Side chains at an antibody interface with a barstar domain

The target, a Streptomyces barstar (barnase inhibitor) domain-containing protein, or possibly one domain of it: MTLDPQPLAPALASAEEAGWTTVRLDLDGVRSKAALMRRCAAALRVPEWFGGNWDALADALIDLSWLPDAPGRLLAVTSWRGYAAERAEDWETLGEVLEEAVDFWRGQRGAPPLTVVLAG

The starting antibody Fv: VH: EVQLVQSGAEVKKPGASVKVSCKASGYTLTSLRMHWVRQAPGQGLEWIGGIVPVRGIAYYRRKFQGRVTMTADTSTSTVYMELSSLRSEDTAVYYCARDRYGDNYWTDPLAYWGQGTLVTVSS VL: DVQVTQSPSSLSASVGDRVTITCRSSQSIYGFMGKKLFSWYLHKPGKAPQLLIYDISSLESGVPDRFSGSGSGTDFTLTISSLQPEDFATYYCLQDHLSIYTFGQGTKVEIK

A model of the two together, with the target as the first chain:
Amino acid sequence: MTLDPQPLAPALASAEEAGWTTVRLDLDGVRSKAALMRRCAAALRVPEWFGGNWDALADALIDLSWLPDAPGRLLAVTSWRGYAAERAEDWETLGEVLEEAVDFWRGQRGAPPLTVVLAG
Amino acid sequence: EVQLVQSGAEVKKPGASVKVSCKASGYTLTSLRMHWVRQAPGQGLEWIGGIVPVRGIAYYRRKFQGRVTMTADTSTSTVYMELSSLRSEDTAVYYCARDRYGDNYWTDPLAYWGQGTLVTVSS
Amino acid sequence: DVQVTQSPSSLSASVGDRVTITCRSSQSIYGFMGKKLFSWYLHKPGKAPQLLIYDISSLESGVPDRFSGSGSGTDFTLTISSLQPEDFATYYCLQDHLSIYTFGQGTKVEIK
Repeated sequence: MTLDPQPLAPALASAEEAGWTTVRLDLDGVRSKAALMRRCAAALRVPEWFGGNWDALADALIDLSWLPDAPGRLLAVTSWRGYAAERAEDWETLGEVLEEAVDFWRGQRGAPPLTVVLAG
Repeated sequence: EVQLVQSGAEVKKPGASVKVSCKASGYTLTSLRMHWVRQAPGQGLEWIGGIVPVRGIAYYRRKFQGRVTMTADTSTSTVYMELSSLRSEDTAVYYCARDRYGDNYWTDPLAYWGQGTLVTVSS
Repeated sequence: DVQVTQSPSSLSASVGDRVTITCRSSQSIYGFMGKKLFSWYLHKPGKAPQLLIYDISSLESGVPDRFSGSGSGTDFTLTISSLQPEDFATYYCLQDHLSIYTFGQGTKVEIK
């Protein structure tokens, strides 16, 4: 994953000022792809159709219609260093899935952007 | 060709409200953001807030929250900014500005500007 | 609370001079790497501001190539390689931080 870590508190303060929806993906204790998928589903509040795999996560991230209507969405990834170290390949895949979702929303004229912060 | 045409100059007393309009021509109001920026005499540019016209979602600089309301009427391609509880320091030229439209629009630079509306707040 | 510090506040220069204006942000640009939410504007009295540079270094259509932008992280620079009489104006940088826009204080460029 090619994001540089950023302080979480300033990011949350900026999101609050802008009226953005925030989602915290906390990876503390996550050690498997299955656990990651459950944590993603919980954090994003994905509907019951969620299949728990990379394709399902990608589909959820380009939908987000169940989240509150807001001028933007901030996904804050927290407590991630342990997961990234232990599951380096899945960590890279997560980065790719998140980057593709960010790019998708950027391409949707007038849709709320999706921005990802890697909390330091 | 995109043009942003703003309403005319206003003179207001302290405590009043002002509502400035910005009519877009050369395109239909879209989901692309419209912004409001002001410049007080002797001061720099100050961003006030923005609105996503089609969604009607507005967001403001913290110092203006509670005093500013931005709305859009897509049927007339017009965006409005209303500033209430006016003070003498709100005397400024108010601009609407639209982000860039094109291949690289994930960036939101202010490419198109209205001509400006002078709002004078005096006793 | 993003702060953007622009310097100098003013300068005087001769036609043909190279001019450099800087902005420093209190926050890095959020989002994915390579997304560059930083732009530069020219403003003359009685006129609307004019976009010069977007995405840190991309030149807006119709803007002369004597203007260039650079920077990374929190430090950004506008350069005018050879100042022309029409370039006397006030210049502003702008950072977009999660849809909250913050201008620098401005730099007034005066021709000697």

The site combines a helical stretch around target Ala11 to Ala18, neighboring Trp20, a strand including Thr115 to Val117, and loops bearing Asp69, Pro71 and Arg109. Antibody residues are marked HC (heavy chain) or LC (light chain), each numbered sequentially, and unmarked residues belong to the target. All structures and changes in binding here are predictions, not measurements.

What does LC p.Lys35Ser do in CDR-L1?

Result: Predicted affinity rises sharply, and the replacement is kept. Neither side chain holds a steady contact with the target, so the effect is probably indirect. Elsewhere, HC Arg62 gains a salt bridge to Glu16, LC Gln27 meets Pro10, and LC Leu98 trades Ser14 and Thr115 for Ala11.

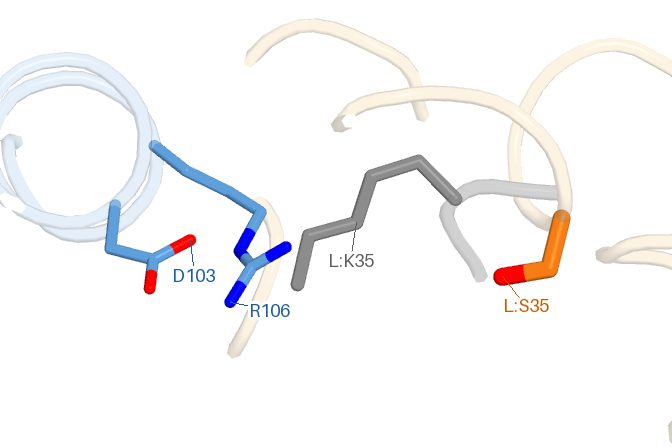
LC p.Lys35Ser, with the old side chain gray, the new one orange, and target Asp103 and Arg106 blue. These views use one predicted model apiece and draw its polar contacts as dashes; the text counts only contacts that most of the models share.

How does HC p.Ile57Val fare in CDR-H2?

Result: It ranks lower than the best design so far and is dropped. Isoleucine lies against Asp69, Ala70 and Pro71, whereas valine, one carbon smaller, reaches only Pro71. The extra reach appears useful against this loop.

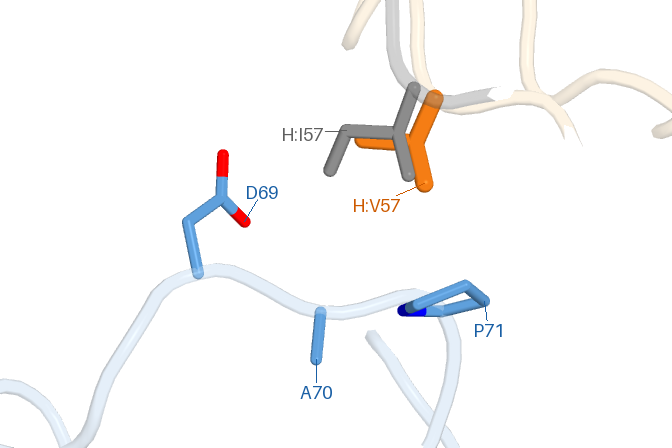
HC p.Ile57Val with target Asp69, Ala70 and Pro71.

What about HC p.Tyr59Glu in CDR-H2 with LC p.Gly31Arg in CDR-L1?

Result: The calculation strongly disfavors the pair, which is discarded. The tyrosine rests on Ala18 and Pro71, and the glycine grazes Leu3. The variant cannot be placed reliably, so its contacts are unknown. Either a charge on a nonpolar patch or bulk in place of glycine could be responsible.

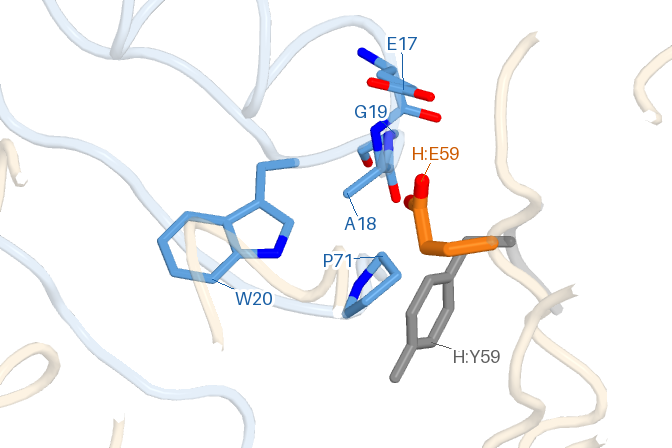
HC p.Tyr59Glu, overlaid on the earlier pose, with target Ala18, Trp20 and Pro71.

What follows from HC p.Leu29Phe in CDR-H1 plus LC p.Tyr30Thr in CDR-L1?

Result: This trial scores above the best design so far, and both replacements carry forward. LC Tyr30 covers Gln6, Ala11 and Val117 and hydrogen-bonds to the Pro7 backbone. The smaller threonine bonds to Asp4 instead, perhaps making room for LC Phe32, which takes over Ala11 and Val117. HC position 29 has no lasting target contact either way, but its contribution cannot be separated out.

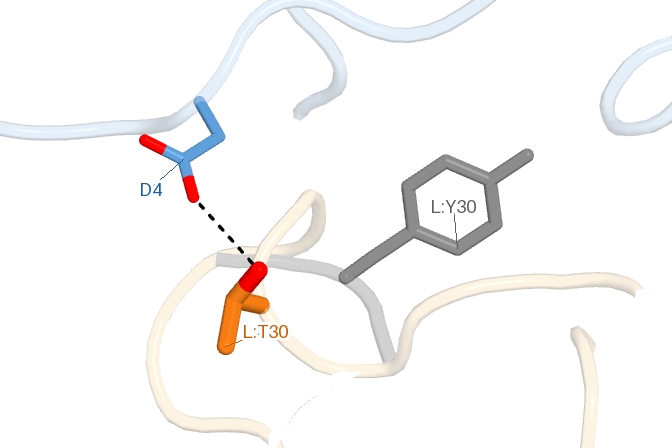
LC p.Tyr30Thr with target Asp4, the old binder overlaid on the new pose.

What is the effect of LC p.Ser99Asp in CDR-L3?

Result: Predicted affinity falls steeply, so serine stays. Serine both touches Trp20 and hydrogen-bonds to it, while aspartate only touches it. LC His97 also loses its bond to Ser14. A carboxylate beside an aromatic ring may shed water without gaining a partner in return.

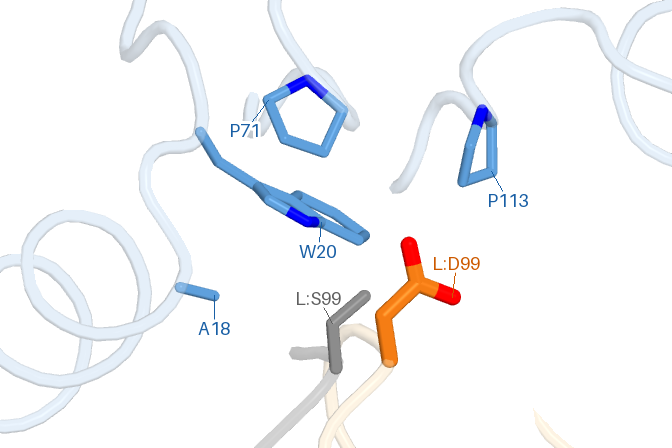
LC p.Ser99Asp with target Ala18, Trp20, Pro71 and Pro113.

Where does LC p.Gly31Lys, in CDR-L1, rank?

Result: It ranks far lower, and glycine is retained. Glycine skims Leu3, Asp4, Gln6 and Val116 to Leu118, whereas lysine only brushes Thr2. On either side, LC Thr30 loses Asp4 and LC Phe32 moves from Ala11 toward Leu3 and Val102. A long side chain seems to disturb how this loop sits.

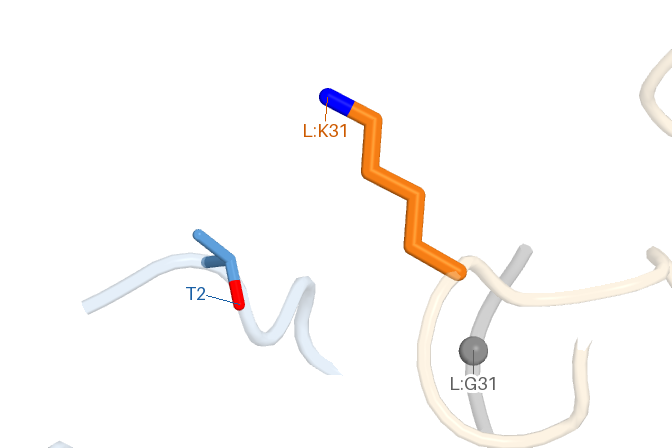
LC p.Gly31Lys with target Thr2, the old binder overlaid on the new pose.

How does LC p.Met33Tyr in CDR-L1 combine with LC p.His97Val in CDR-L3?

Result: By the model, this variant is much less likely to bind, and it is set aside. Tyrosine keeps methionine's contacts with Met1, Leu3, Leu98, Glu99, Val102 and Val116. Valine cannot reproduce histidine's hydrogen bond to Ser14, a plausible cost that this trial does not isolate.

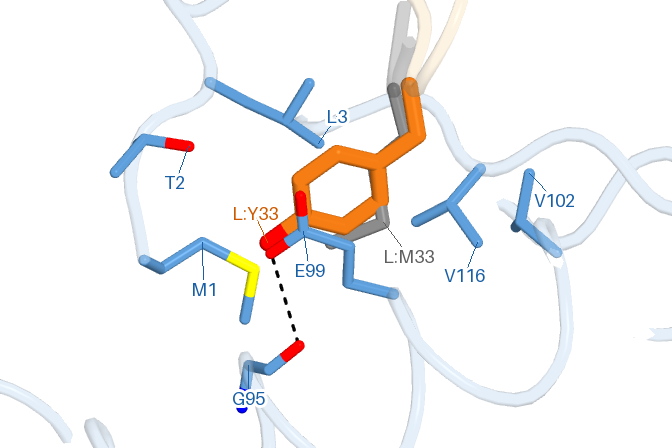
LC p.Met33Tyr with target Met1, Leu3, Glu99, Val102 and Val116.

What happens with HC p.Tyr101Pro in CDR-H3 and LC p.Ile100Pro in CDR-L3?

Result: The pair scores far below the best design so far and is dropped. The tyrosine leans on Arg109, and the isoleucine on Ser14, Glu17 and Ala18. No dependable structure emerges for the variant complex. Proline may both remove that packing and constrain the loops, with each replacement's share unknown.

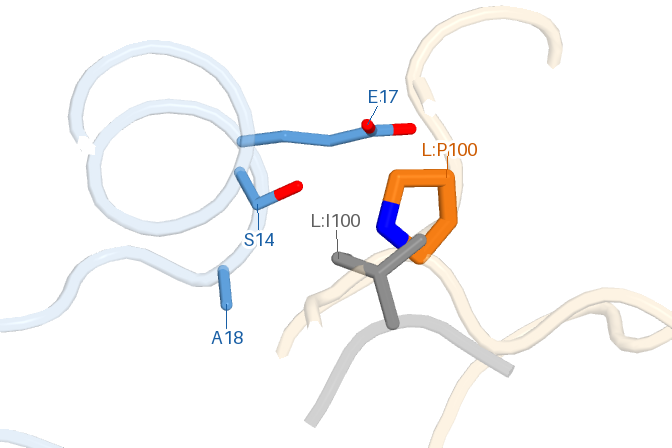
LC p.Ile100Pro, overlaid on the earlier pose, with target Ser14, Glu17 and Ala18.

How do HC p.Arg55Tyr in CDR-H2 and LC p.Thr30Tyr in CDR-L1 fare together?

Result: Predicted affinity falls sharply, and neither is kept. HC Tyr55 still meets Pro112 but lacks the charge for arginine's salt bridge to Asp69. LC Tyr30 exchanges the Asp4 bond for Gln6, Ala11 and Val117. The antibody also shifts on the target, so the lost bridge may be only part of the cause.

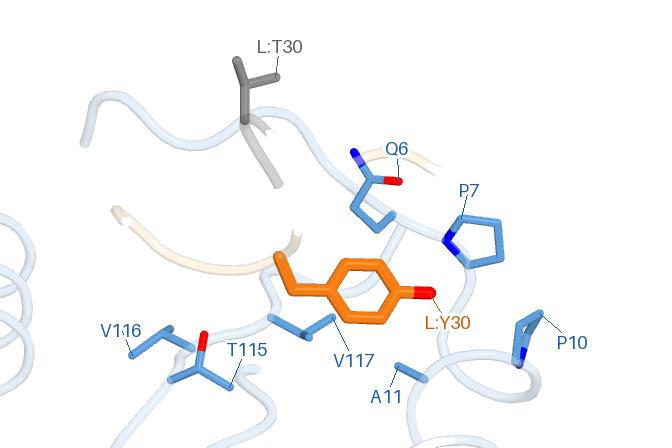
LC p.Thr30Tyr with target Gln6, Ala11 and Val117, the old binder overlaid on the new pose.

What does HC p.Asp103Pro do in CDR-H3?

Result: It is disfavored by the calculation and left behind. Aspartate lightly touches Arg109, while proline makes no steady contact. A hydrogen bond to the Gly110 backbone passes from HC Ser31 to HC Tyr101. Losing a negative charge near the arginine may matter.

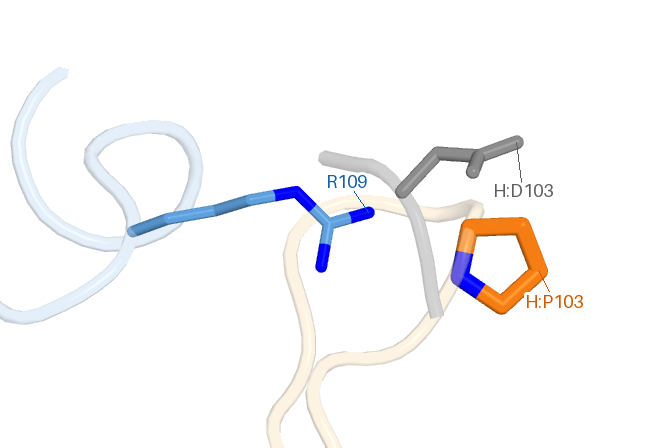
HC p.Asp103Pro with target Arg109.

And HC p.Asp103Tyr, at the same position?

Result: This also ranks lower, so aspartate remains. Tyrosine finds no stable partner, and HC Arg61 loses its salt bridge to Glu17. That two very different neutral residues both fall short suggests aspartate's attraction to Arg109 helps even at a distance.

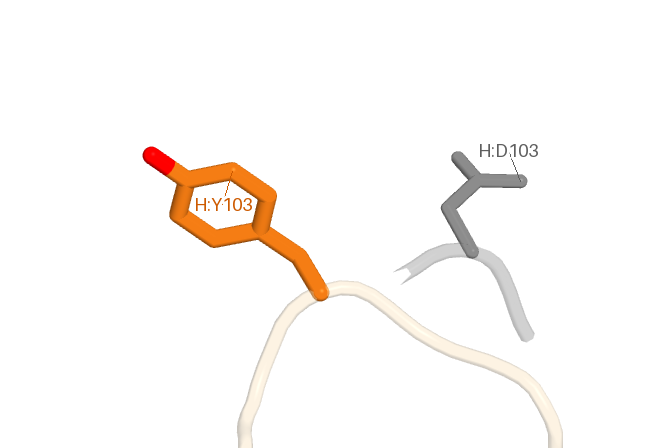
HC p.Asp103Tyr, the old binder overlaid on the new pose, with no target residue near enough to draw.

What comes of pairing LC p.Thr30Gln and LC p.Met33Tyr in CDR-L1?

Result: The variant scores below the best design so far and is not kept. Glutamine holds Asp4 through a backbone-to-backbone hydrogen bond, and tyrosine retains all of methionine's partners except Met1. Flexible methionine may suit this largely nonpolar patch better than a rigid ring, although tyrosine is never tried alone here.

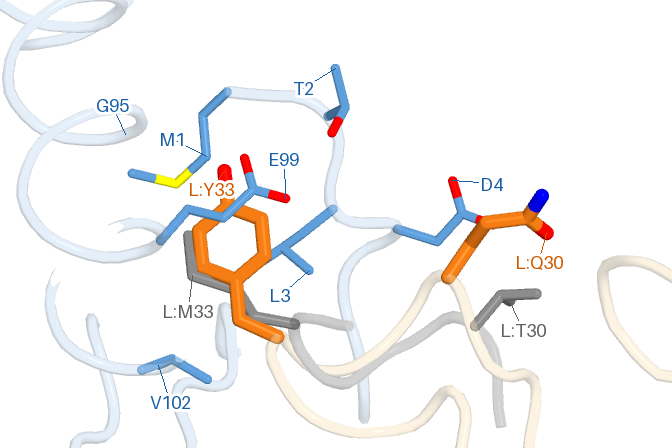
LC p.Met33Tyr and LC p.Thr30Gln with target Met1, Leu3, Asp4, Glu99 and Val102.

What about HC p.Leu32Asp in CDR-H1 with LC p.Gln27Asn in CDR-L1?

Result: Predicted affinity rises, and both are carried forward. Where leucine has no steady contact, aspartate forms a salt bridge with Arg109. Asparagine, shorter than glutamine, keeps only a glancing contact with Pro10. Elsewhere, HC Arg55 and HC Tyr101 gain hydrogen bonds to the target backbone, while LC Thr30 loses its bond to Asp4. The salt bridge is an appealing explanation, but neither replacement is tested separately.

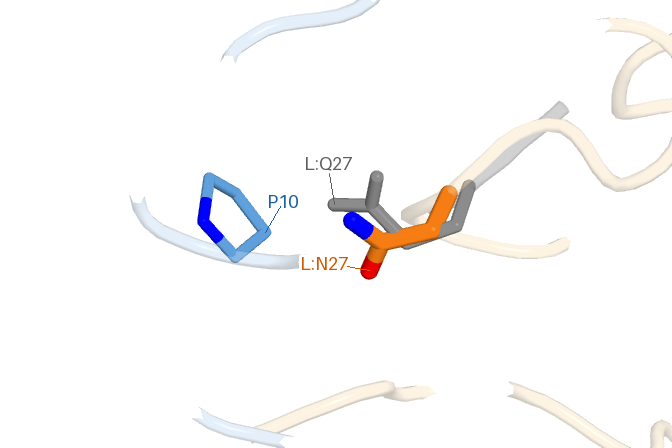
LC p.Gln27Asn with target Pro10.

How does HC p.Trp106Tyr compare in CDR-H3?

Result: Predicted affinity is essentially unchanged, and tryptophan stays. Both rings lie against Arg106, so either aromatic side chain seems to supply enough surface.

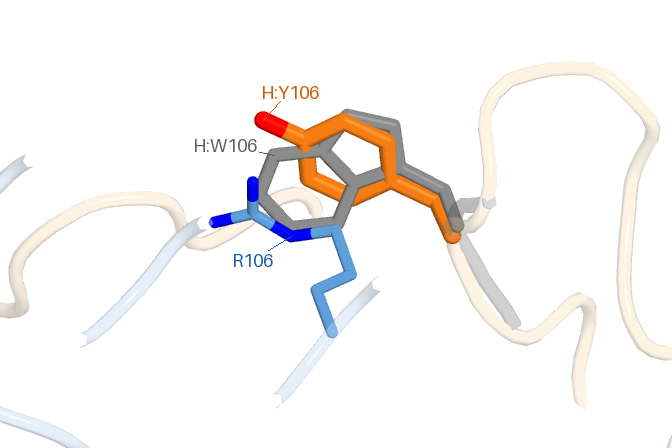
HC p.Trp106Tyr with target Arg106.

What follows from HC p.Arg98Pro in CDR-H3 plus LC p.Phe32Asp in CDR-L1?

Result: The pair is strongly disfavored by the calculation and discarded. Proline removes a positive charge near Arg109 and makes no steady contact itself. Aspartate gives up phenylalanine's packing against Ala11, Thr115 and Val117, merely grazing Thr115 and a few other residues. Lost nonpolar contact, a strained CDR-H3, or both could outweigh any relief of repulsion.

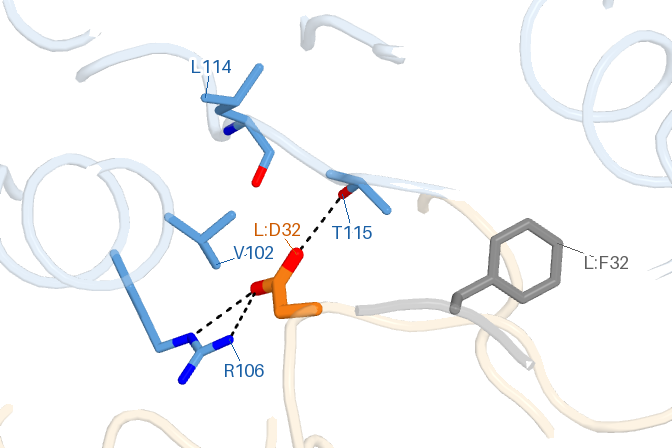
LC p.Phe32Asp with target Val102, Arg106, Leu114 and Thr115, the old binder overlaid on the new pose.

The best design overall carries HC p.Leu29Phe, HC p.Leu32Asp, LC p.Gln27Asn, LC p.Tyr30Thr and LC p.Lys35Ser. It ranks far higher than the start, and its interface is predicted with confidence.

Its sequence: VH: EVQLVQSGAEVKKPGASVKVSCKASGYTFTSDRMHWVRQAPGQGLEWIGGIVPVRGIAYYRRKFQGRVTMTADTSTSTVYMELSSLRSEDTAVYYCARDRYGDNYWTDPLAYWGQGTLVTVSS VL: DVQVTQSPSSLSASVGDRVTITCRSSNSITGFMGSKLFSWYLHKPGKAPQLLIYDISSLESGVPDRFSGSGSGTDFTLTISSLQPEDFATYYCLQDHLSIYTFGQGTKVEIK

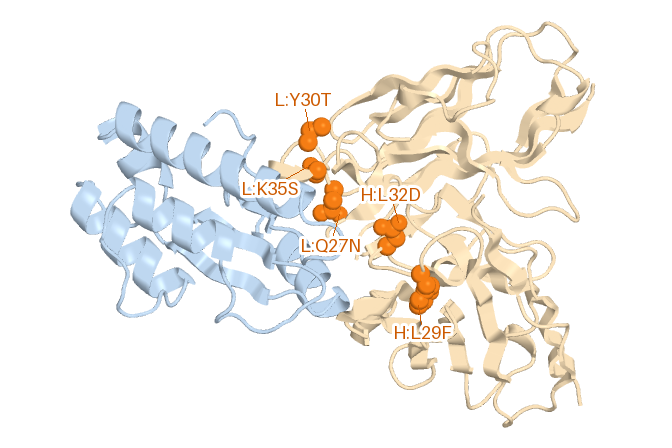
The whole final complex, with the target pale blue, the binder pale orange, and side chains that differ from the start as orange spheres.

In CDR-L1, the predictions favor nonpolar side chains at the interface: LC Phe32 over Ala11, Thr115 and Val117, and LC Met33 among Leu3, Leu98, Val102 and Val116. Around them they prefer small residues, namely glycine at LC 31, serine at LC 35 and, on evidence from paired replacements only, threonine at LC 30. In CDR-L3, the favored arrangement has LC Leu98 and LC Ile100 against the helix, with LC His97 hydrogen-bonding to Ser14 and a small, neutral LC Ser99 to Trp20.

On the heavy chain, the predictions favor complementary charges: HC Asp32 and HC Asp103 near Arg109, HC Arg55 at Asp69, and framework HC Arg61 and HC Arg62 at Glu17 and Glu16. HC Ile57 and HC Tyr59 cover the Pro71 loop, while aromatic rings at HC 101 and HC 106 meet Arg109 and Arg106, with tyrosine and tryptophan about equal at HC 106.

They argue against shortening HC Ile57, putting a long basic side chain at LC 31, adding an acid at LC 99, or removing the acid at HC 103. With less certainty about the individual cause, they also disfavor swapping interface aromatics for acids and placing prolines in the CDR3 loops.